A phenylalanine sits on a helix of archease from Actinomycetes, offering a binder an aromatic ring in the midst of acidic side chains. This protein is the target, and the binder is an 82-residue minibinder.

Target sequence: MGRRPARGHRRVPHTADVRIEAWAPDREGCVAQAVAALVDSFVDPGRAEPDGRAAFRLPAGEDPDLLVGVLDEVIFRLETEGVLPLATEVRPTDDGGLRVEWRIVHADAVEATGAVPKAVSLHGLRFAPDGDGWSCAVTLDV

Starting binder: VSLRDYNLMMKYISYLKDDPKKQKKLAEKLREKYGGVVEDVPGFDINSPESIEFYKKQYEKDIKHPGSFKAFKEIFKEVKNQ

Modelled complex:
Amino acid sequence: MGRRPARGHRRVPHTADVRIEAWAPDREGCVAQAVAALVDSFVDPGRAEPDGRAAFRLPAGEDPDLLVGVLDEVIFRLETEGVLPLATEVRPTDDGGLRVEWRIVHADAVEATGAVPKAVSLHGLRFAPDGDGWSCAVTLDV
Amino acid sequence: VSLRDYNLMMKYISYLKDDPKKQKKLAEKLREKYGGVVEDVPGFDINSPESIEFYKKQYEKDIKHPGSFKAFKEIFKEVKNQ
């Protein structure tokens, strides 16, 4: 931390965004990889083993809404329950939604390596078929 | 206010459904921050559909301002960690 002059001013850059990308052969796999990318952006799971499970369901929605809904859930459970997913399984539901199953760990059991995301930003959001598979790009507000 | 932000806020509020002390504290802090004294009914069941709808309406009134969800989350975390 440098010493600041007795008086001065500056413009402070306010770009705290982190961008993640993920890809997989199918849509559900791409969502699972996006969850891994989100978690890996701010922790190193190291040798931590899962010590719990969680599951939730998203109602029918467009593909980008489904992706964002899953990533929103990661942040929600981190902030409310103090847990992080170490493994993610994603299945489509008959009504056009998703079912997500997680193996989780308490956040205290993993080493922080980056800024904790506050929110999933919609700016520059991409989630679509890409070549023979699927890919996404997501901006995180940290 | 987007529908997504609204649904997220409701999810956070609902997380406290089984902790009436924290629900009351959250309601008090939200009223202080966004609406001054928005008097509710004493003895109001915090878990009732009426209570949830009341806080939903108060929050919708305040959500129109930039940064409302961020401010909501700060208040929520303060209450949860008490």
């Amino acid at each position: 931390m440098g010493r600041r002059p007795a008086r001065g001013h500056r413009r402070v850059p306010h770009t705290a965004d982190v961008r993640i990308e993920a890809w997989a052969p199918d849509r559900e796999g791409c969502v699972a990889q996006a969850v891994a990318a989100l978690v890996d952006s701010f922790v190193d799971p190291g040798r931590a083993e899962p010590d719990g499970r969680a599951a939730f369901r998203l109602p029918a929605g467009e593909d980008p809404d489904l992706l964002v809904g899953v990533l929103d859930e990661v942040i929600f459970r981190l902030e409310t329950e103090g847990v992080l997913p170490l493994a993610t399984e994603v299945r489509p539901t008959d009504d056009g939604g998703l079912r997500v199953e997680w193996r989780i760990v308490h956040a205290d059991a993993v080493e922080a390596t980056g800024a904790v995301p506050k929110a999933v930003s919609l700016h520059g959001l991409r989630f679509a078929p890409d070549g023979d598979g699927w890919s996404c790009a997501v901006t995180l507000d940290v | 206010v987007s529908l997504r932000d609204y649904n997220l806020m409701m999810k956070y509020i609902s997380y406290l459904k089984d902790d009436p002390k924290k629900q009351k504290k959250l309601a008090e802090k939200l009223r202080e921050k966004y609406g001054g004294v928005v008097e509710d009914v004493p003895g109001f069941d915090i878990n009732s559909p009426e209570s949830i709808e009341f806080y939903k309406k108060q929050y919708e009134k305040d959500i129109k301002h930039p940064g409302s969800f961020k401010a909501f989350k700060e208040i929520f975390k303060e209450v949860k960690n008490q």

All structures and binding effects described here are computed predictions, and none is a laboratory measurement.

The phenylalanine is target F76, flanked by D72, E73, E79 and T80. The binder meets this surface with helices 1 and 4. Each mutant is built on the template, the best design so far, and compared with it.

## Mutant 1: R4H/K80R

R4H/K80R is predicted to weaken binding. In helix 1, binder R4 forms a salt bridge with target D72 and a hydrogen bond to the backbone of V120. Histidine hydrogen-bonds to D72 but loses both original links, while binder Y12 and Y15 each lose an interaction with target T80. In helix 4, R80 keeps the lysine's contacts, so R4H is the likelier cause, though it is not tested alone.

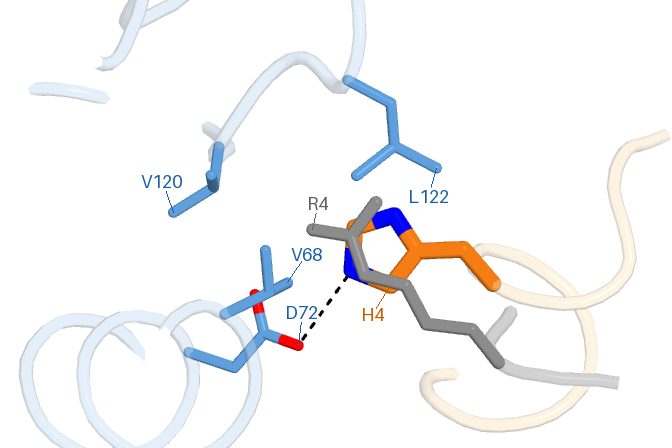
R4H beside target V68, D72, V120 and L122, with the old side chain gray, the new one orange and target residues blue. Only one of the repeated predictions is pictured each time, with dashes for its possible hydrogen bonds; only those that persist from model to model count as bonds in the text.

## Mutant 2: K11E

With K11E, predicted binding is much weaker. Binder K11, in helix 1, pairs with target E73 and lies against target F76. The mutant cannot be placed reliably, plausibly because glutamate turns an attraction to E73 into a repulsion.

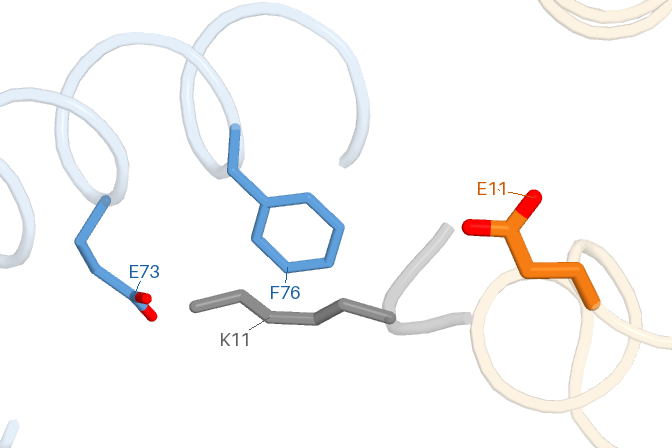
K11E overlaid on the template's pose, with target E73 and F76.

## Mutant 3: K11F/Y15R

K11F/Y15R is expected to hurt considerably. Phenylalanine cannot keep the salt bridge to target E73, and arginine replaces a helix 1 ring that rests on target F76 and T80. No dependable binding arrangement emerges, and either mutation could be responsible.

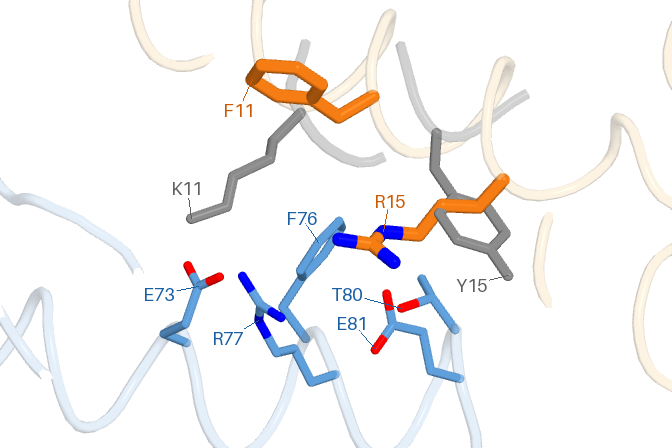
K11F/Y15R laid onto the template's pose, near target E73, F76, R77, T80 and E81.

## Mutant 4: Y12S

Y12S gives far lower predicted affinity. Binder Y12, in helix 1, leans on target F76 and T80 and hydrogen-bonds to E79. The mutant's placement is uncertain, but serine, despite its hydroxyl, is probably too short to do either job.

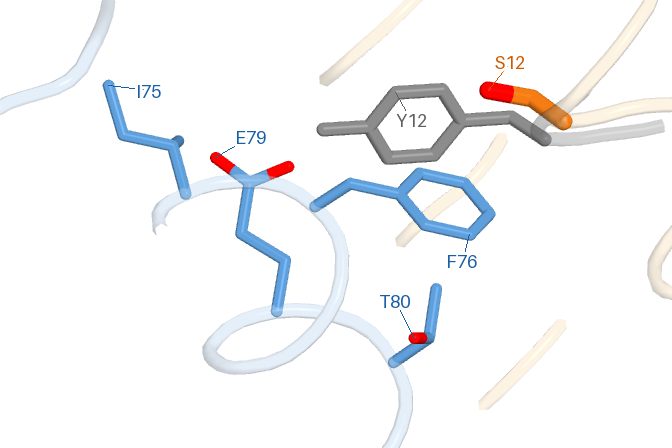
Y12S with target I75, F76, E79 and T80.

## Mutant 5: Y15F/K73R

For Y15F/K73R, predicted binding is weaker. Y15F removes the hydroxyl available for the hydrogen bond to the backbone of target T80. K73R alters a helix 4 lysine that forms both a salt bridge with target E79 and a hydrogen bond to the backbone of K118. The modelled complex is unreliable, and this pair cannot separate the two effects.

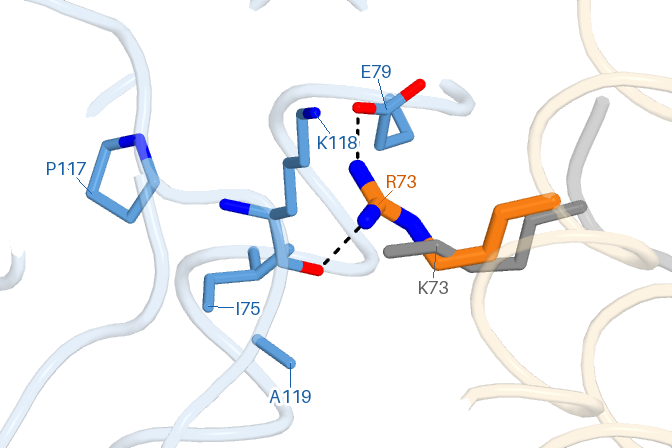
The K73R mutation of this pair, with target I75, E79, P117, K118 and A119.

## Mutant 6: K73R

K73R alone is predicted to be strongly deleterious. The positive charge remains, yet the binder has no well-defined position. Lysine's compact amino group may fit between target E79 and the K118 backbone in a way that arginine's broad guanidinium cannot. This mutation could therefore account for the previous result without any harm from Y15F.

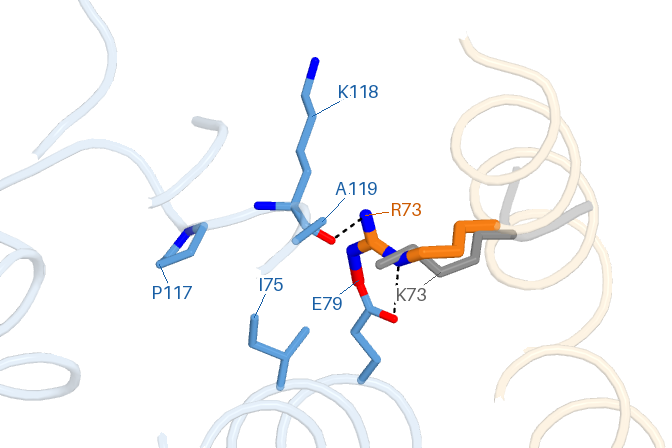
K73R among target I75, E79, P117, K118 and A119.

## Mutant 7: K70R/K73R

K70R/K73R is predicted to weaken binding sharply. Binder K70, in helix 4, sits near the like charge of target K118, and arginine would preserve that possible repulsion. The complex is again poorly defined, with no sign that K70R offsets K73R.

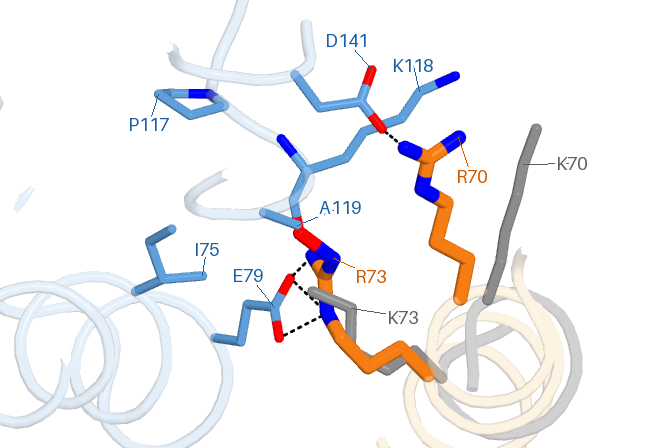
K70R/K73R with target I75, E79, P117, K118, A119 and D141.

## Mutant 8: K11D/K77R

With K11D/K77R, predicted affinity is much lower. Arginine could in principle keep the salt bridge from binder K77 to target E79, whereas aspartate brings a negative charge toward target E73. There is no trustworthy structure to inspect, but the resemblance to K11E casts suspicion on K11D.

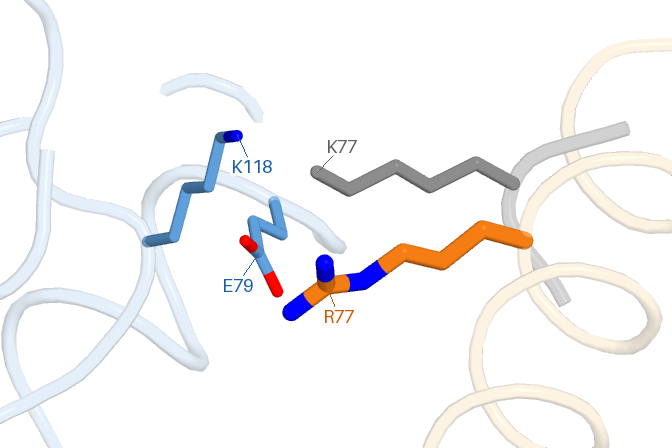
K77R superimposed on the template's pose, with target E79 and K118.

## Mutant 9: K77L

K77L is predicted to strengthen binding. This helix 4 position gives up its salt bridge with target E79 but stays in contact with that residue. The contacts alone do not explain the gain. Perhaps binder K73 is a sufficient charge partner for E79, while leucine favors the helix and covers the glutamate's nonpolar stem. K77L joins the template.

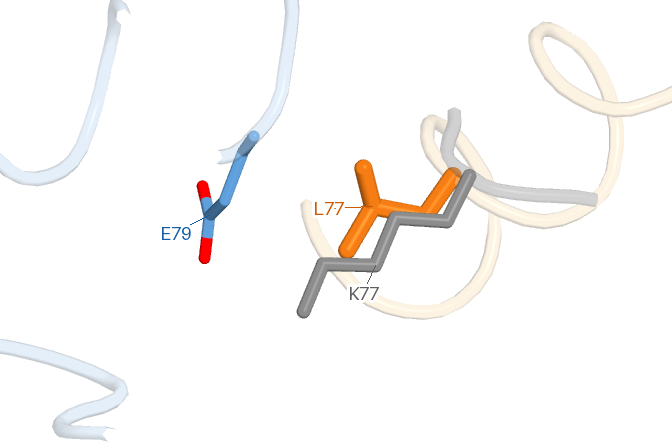
K77L next to target E79.

## Mutant 10: N7R

N7R is predicted to be roughly neutral. Binder N7, in helix 1, has no consistent contact with the target, and arginine only grazes P59 in a target loop. So slight a touch apparently adds little, and the template keeps N7.

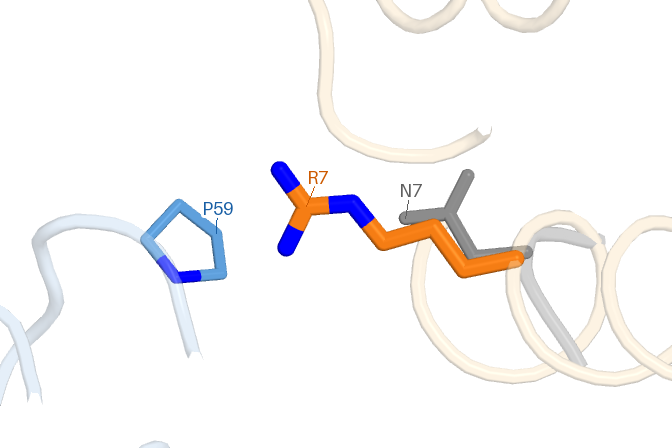
N7R with target P59.

## Mutant 11: Y15N/G67P

Y15N/G67P is expected to help. Binder N15 still touches target F76 and T80, although the hydrogen bond to the T80 backbone is gone. Position 67 lies in a binder loop and makes no lasting target contact before or after. Proline may stiffen that loop, and binder K70 is no longer close to target K118, which could ease repulsion. Neither mutation can be credited separately, and both join K77L in the template.

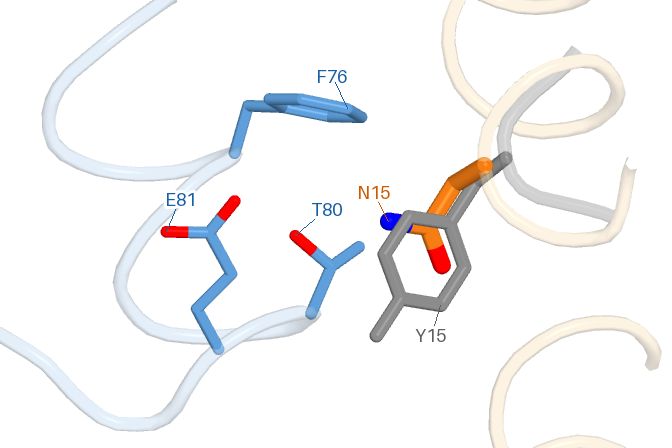
Y15N with target F76, T80 and E81.

## Mutant 12: L8S/Y12H

L8S/Y12H makes predicted binding far weaker. Serine shortens the helix 1 side chain that rests against target D72, and histidine offers target F76, E79 and T80 a smaller ring with less reach. The binder finds no convincing placement, possibly because of lost contact surface at either position or both.

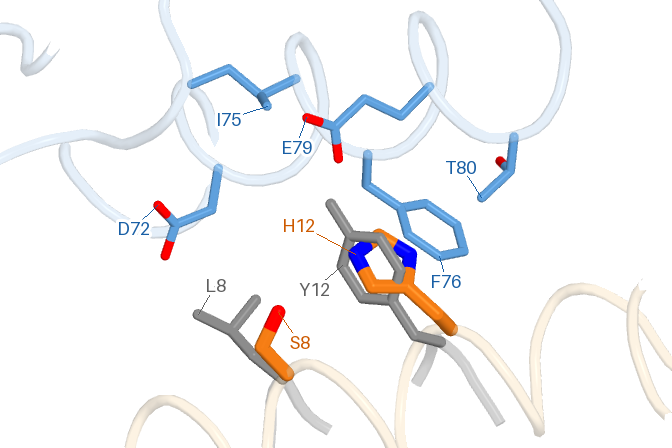
L8S/Y12H overlaid on the template's pose, with target D72, I75, F76, E79 and T80.

## Mutant 13: Y12K

Y12K is predicted to be highly deleterious. Lysine might seem a good partner for target E79, but the resulting complex is uncertain. Together with Y12S, this suggests that the position needs tyrosine's combination of a large ring and a hydroxyl at its far end.

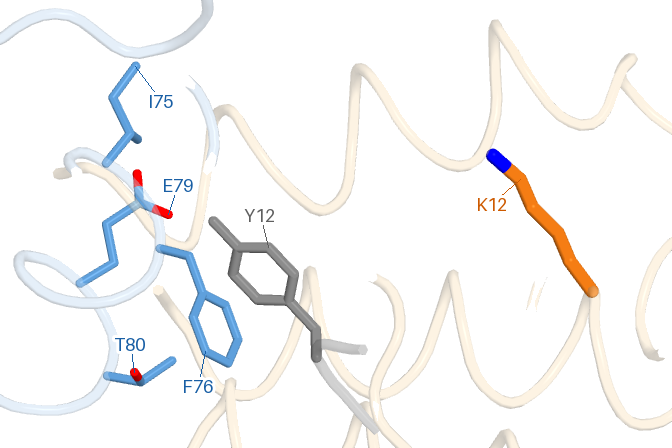
Y12K laid onto the template's pose, beside target I75, F76, E79 and T80.

## Mutant 14: K73D/K80M

K73D/K80M is expected to hurt badly. Aspartate would face the like charge of target E79, and methionine lacks the amino group that binder K80 can offer the backbone of target T80. The charge reversal is the more obvious suspect, but the mutations come together and yield no reliable geometry.

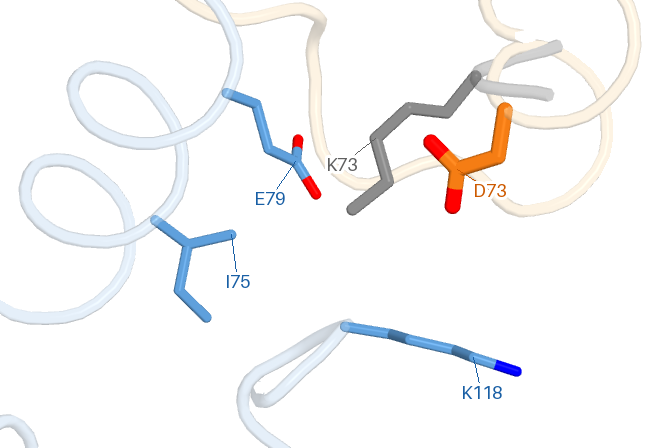
K73D superimposed on the template's pose, with target I75, E79 and K118.

## Mutant 15: K73R

On the current template, K73R gives much lower predicted affinity. Arginine keeps the salt bridge with target E79 and touches K118, but loses the hydrogen bond to the K118 backbone. The binder shifts, and target T80 loses its contact with binder Y12 and its hydrogen bond from binder K80. This supports the idea that geometry matters here as well as charge.

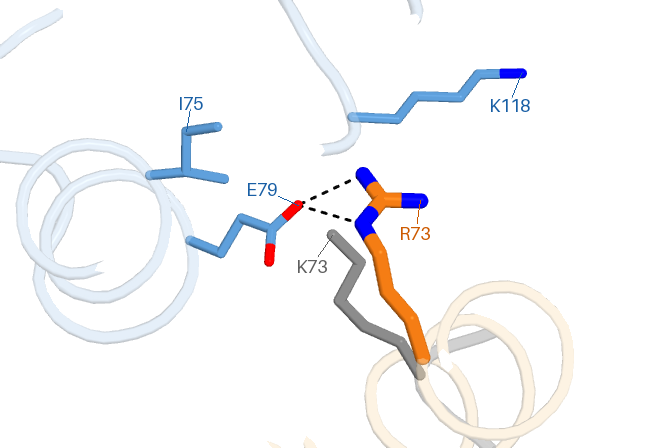
K73R with target I75, E79 and K118.

## Mutant 16: N7R

N7R, now on the template carrying Y15N/G67P/K77L, is predicted to be beneficial. Where asparagine has no stable contact, arginine hydrogen-bonds to the backbone of target R57 and lies against P59. Binder P49, in helix 3, also meets P59, and binder K11 settles against target E73, although binder K80 loses its hydrogen bond to target T80.

The same mutation is predicted to be neutral without Y15N/G67P, so that pair may subtly alter how helix 1 sits. A mutation's value can depend on its background. N7R is carried forward.

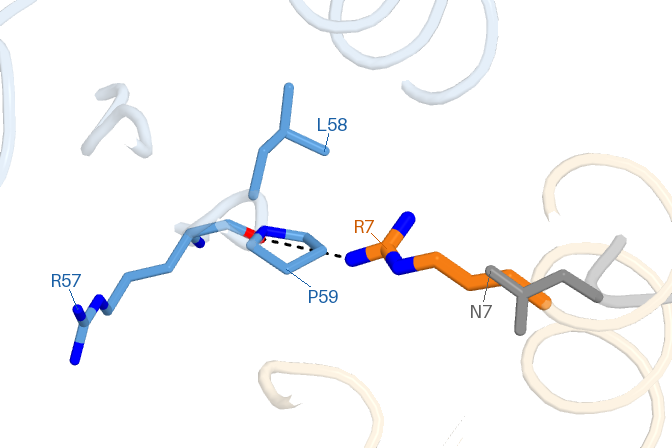
N7R with target R57, L58 and P59.

## What the target wants

The best design of the series is N7R/Y15N/G67P/K77L, with a confidently modelled interface and far stronger predicted binding than the starting binder.

Final binder: VSLRDYRLMMKYISNLKDDPKKQKKLAEKLREKYGGVVEDVPGFDINSPESIEFYKKQYEKDIKHPPSFKAFKEIFLEVKNQ

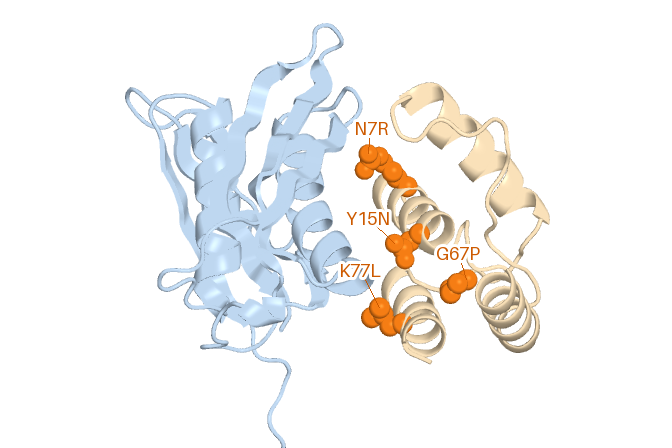
The final complex, with the target pale blue, the binder pale orange and side chains that differ from the start as orange spheres.

The predictions favor a binder that covers target F76 and T80 while supplying well-placed partners for the surrounding acids. Three binder positions stand out. Position 11 favors lysine, which pairs with target E73 and lies along the phenylalanine ring. Position 12 favors tyrosine, which combines ring contact with a hydrogen bond to target E79. Position 73 favors lysine even over arginine, apparently because it links E79 to the target backbone at K118. Binder R4 and L8, both facing target D72, also seem worth keeping, although that evidence comes from double mutants.

The surrounding positions allow more change. The predictions favor leucine at binder position 77, asparagine at 15 together with proline at 67, and, in that background, arginine at 7 reaching target R57 and P59. They argue against acidic side chains facing target E73 or E79, against replacing the tyrosine at binder position 12, and against assuming that a mutation is harmless because it conserves charge.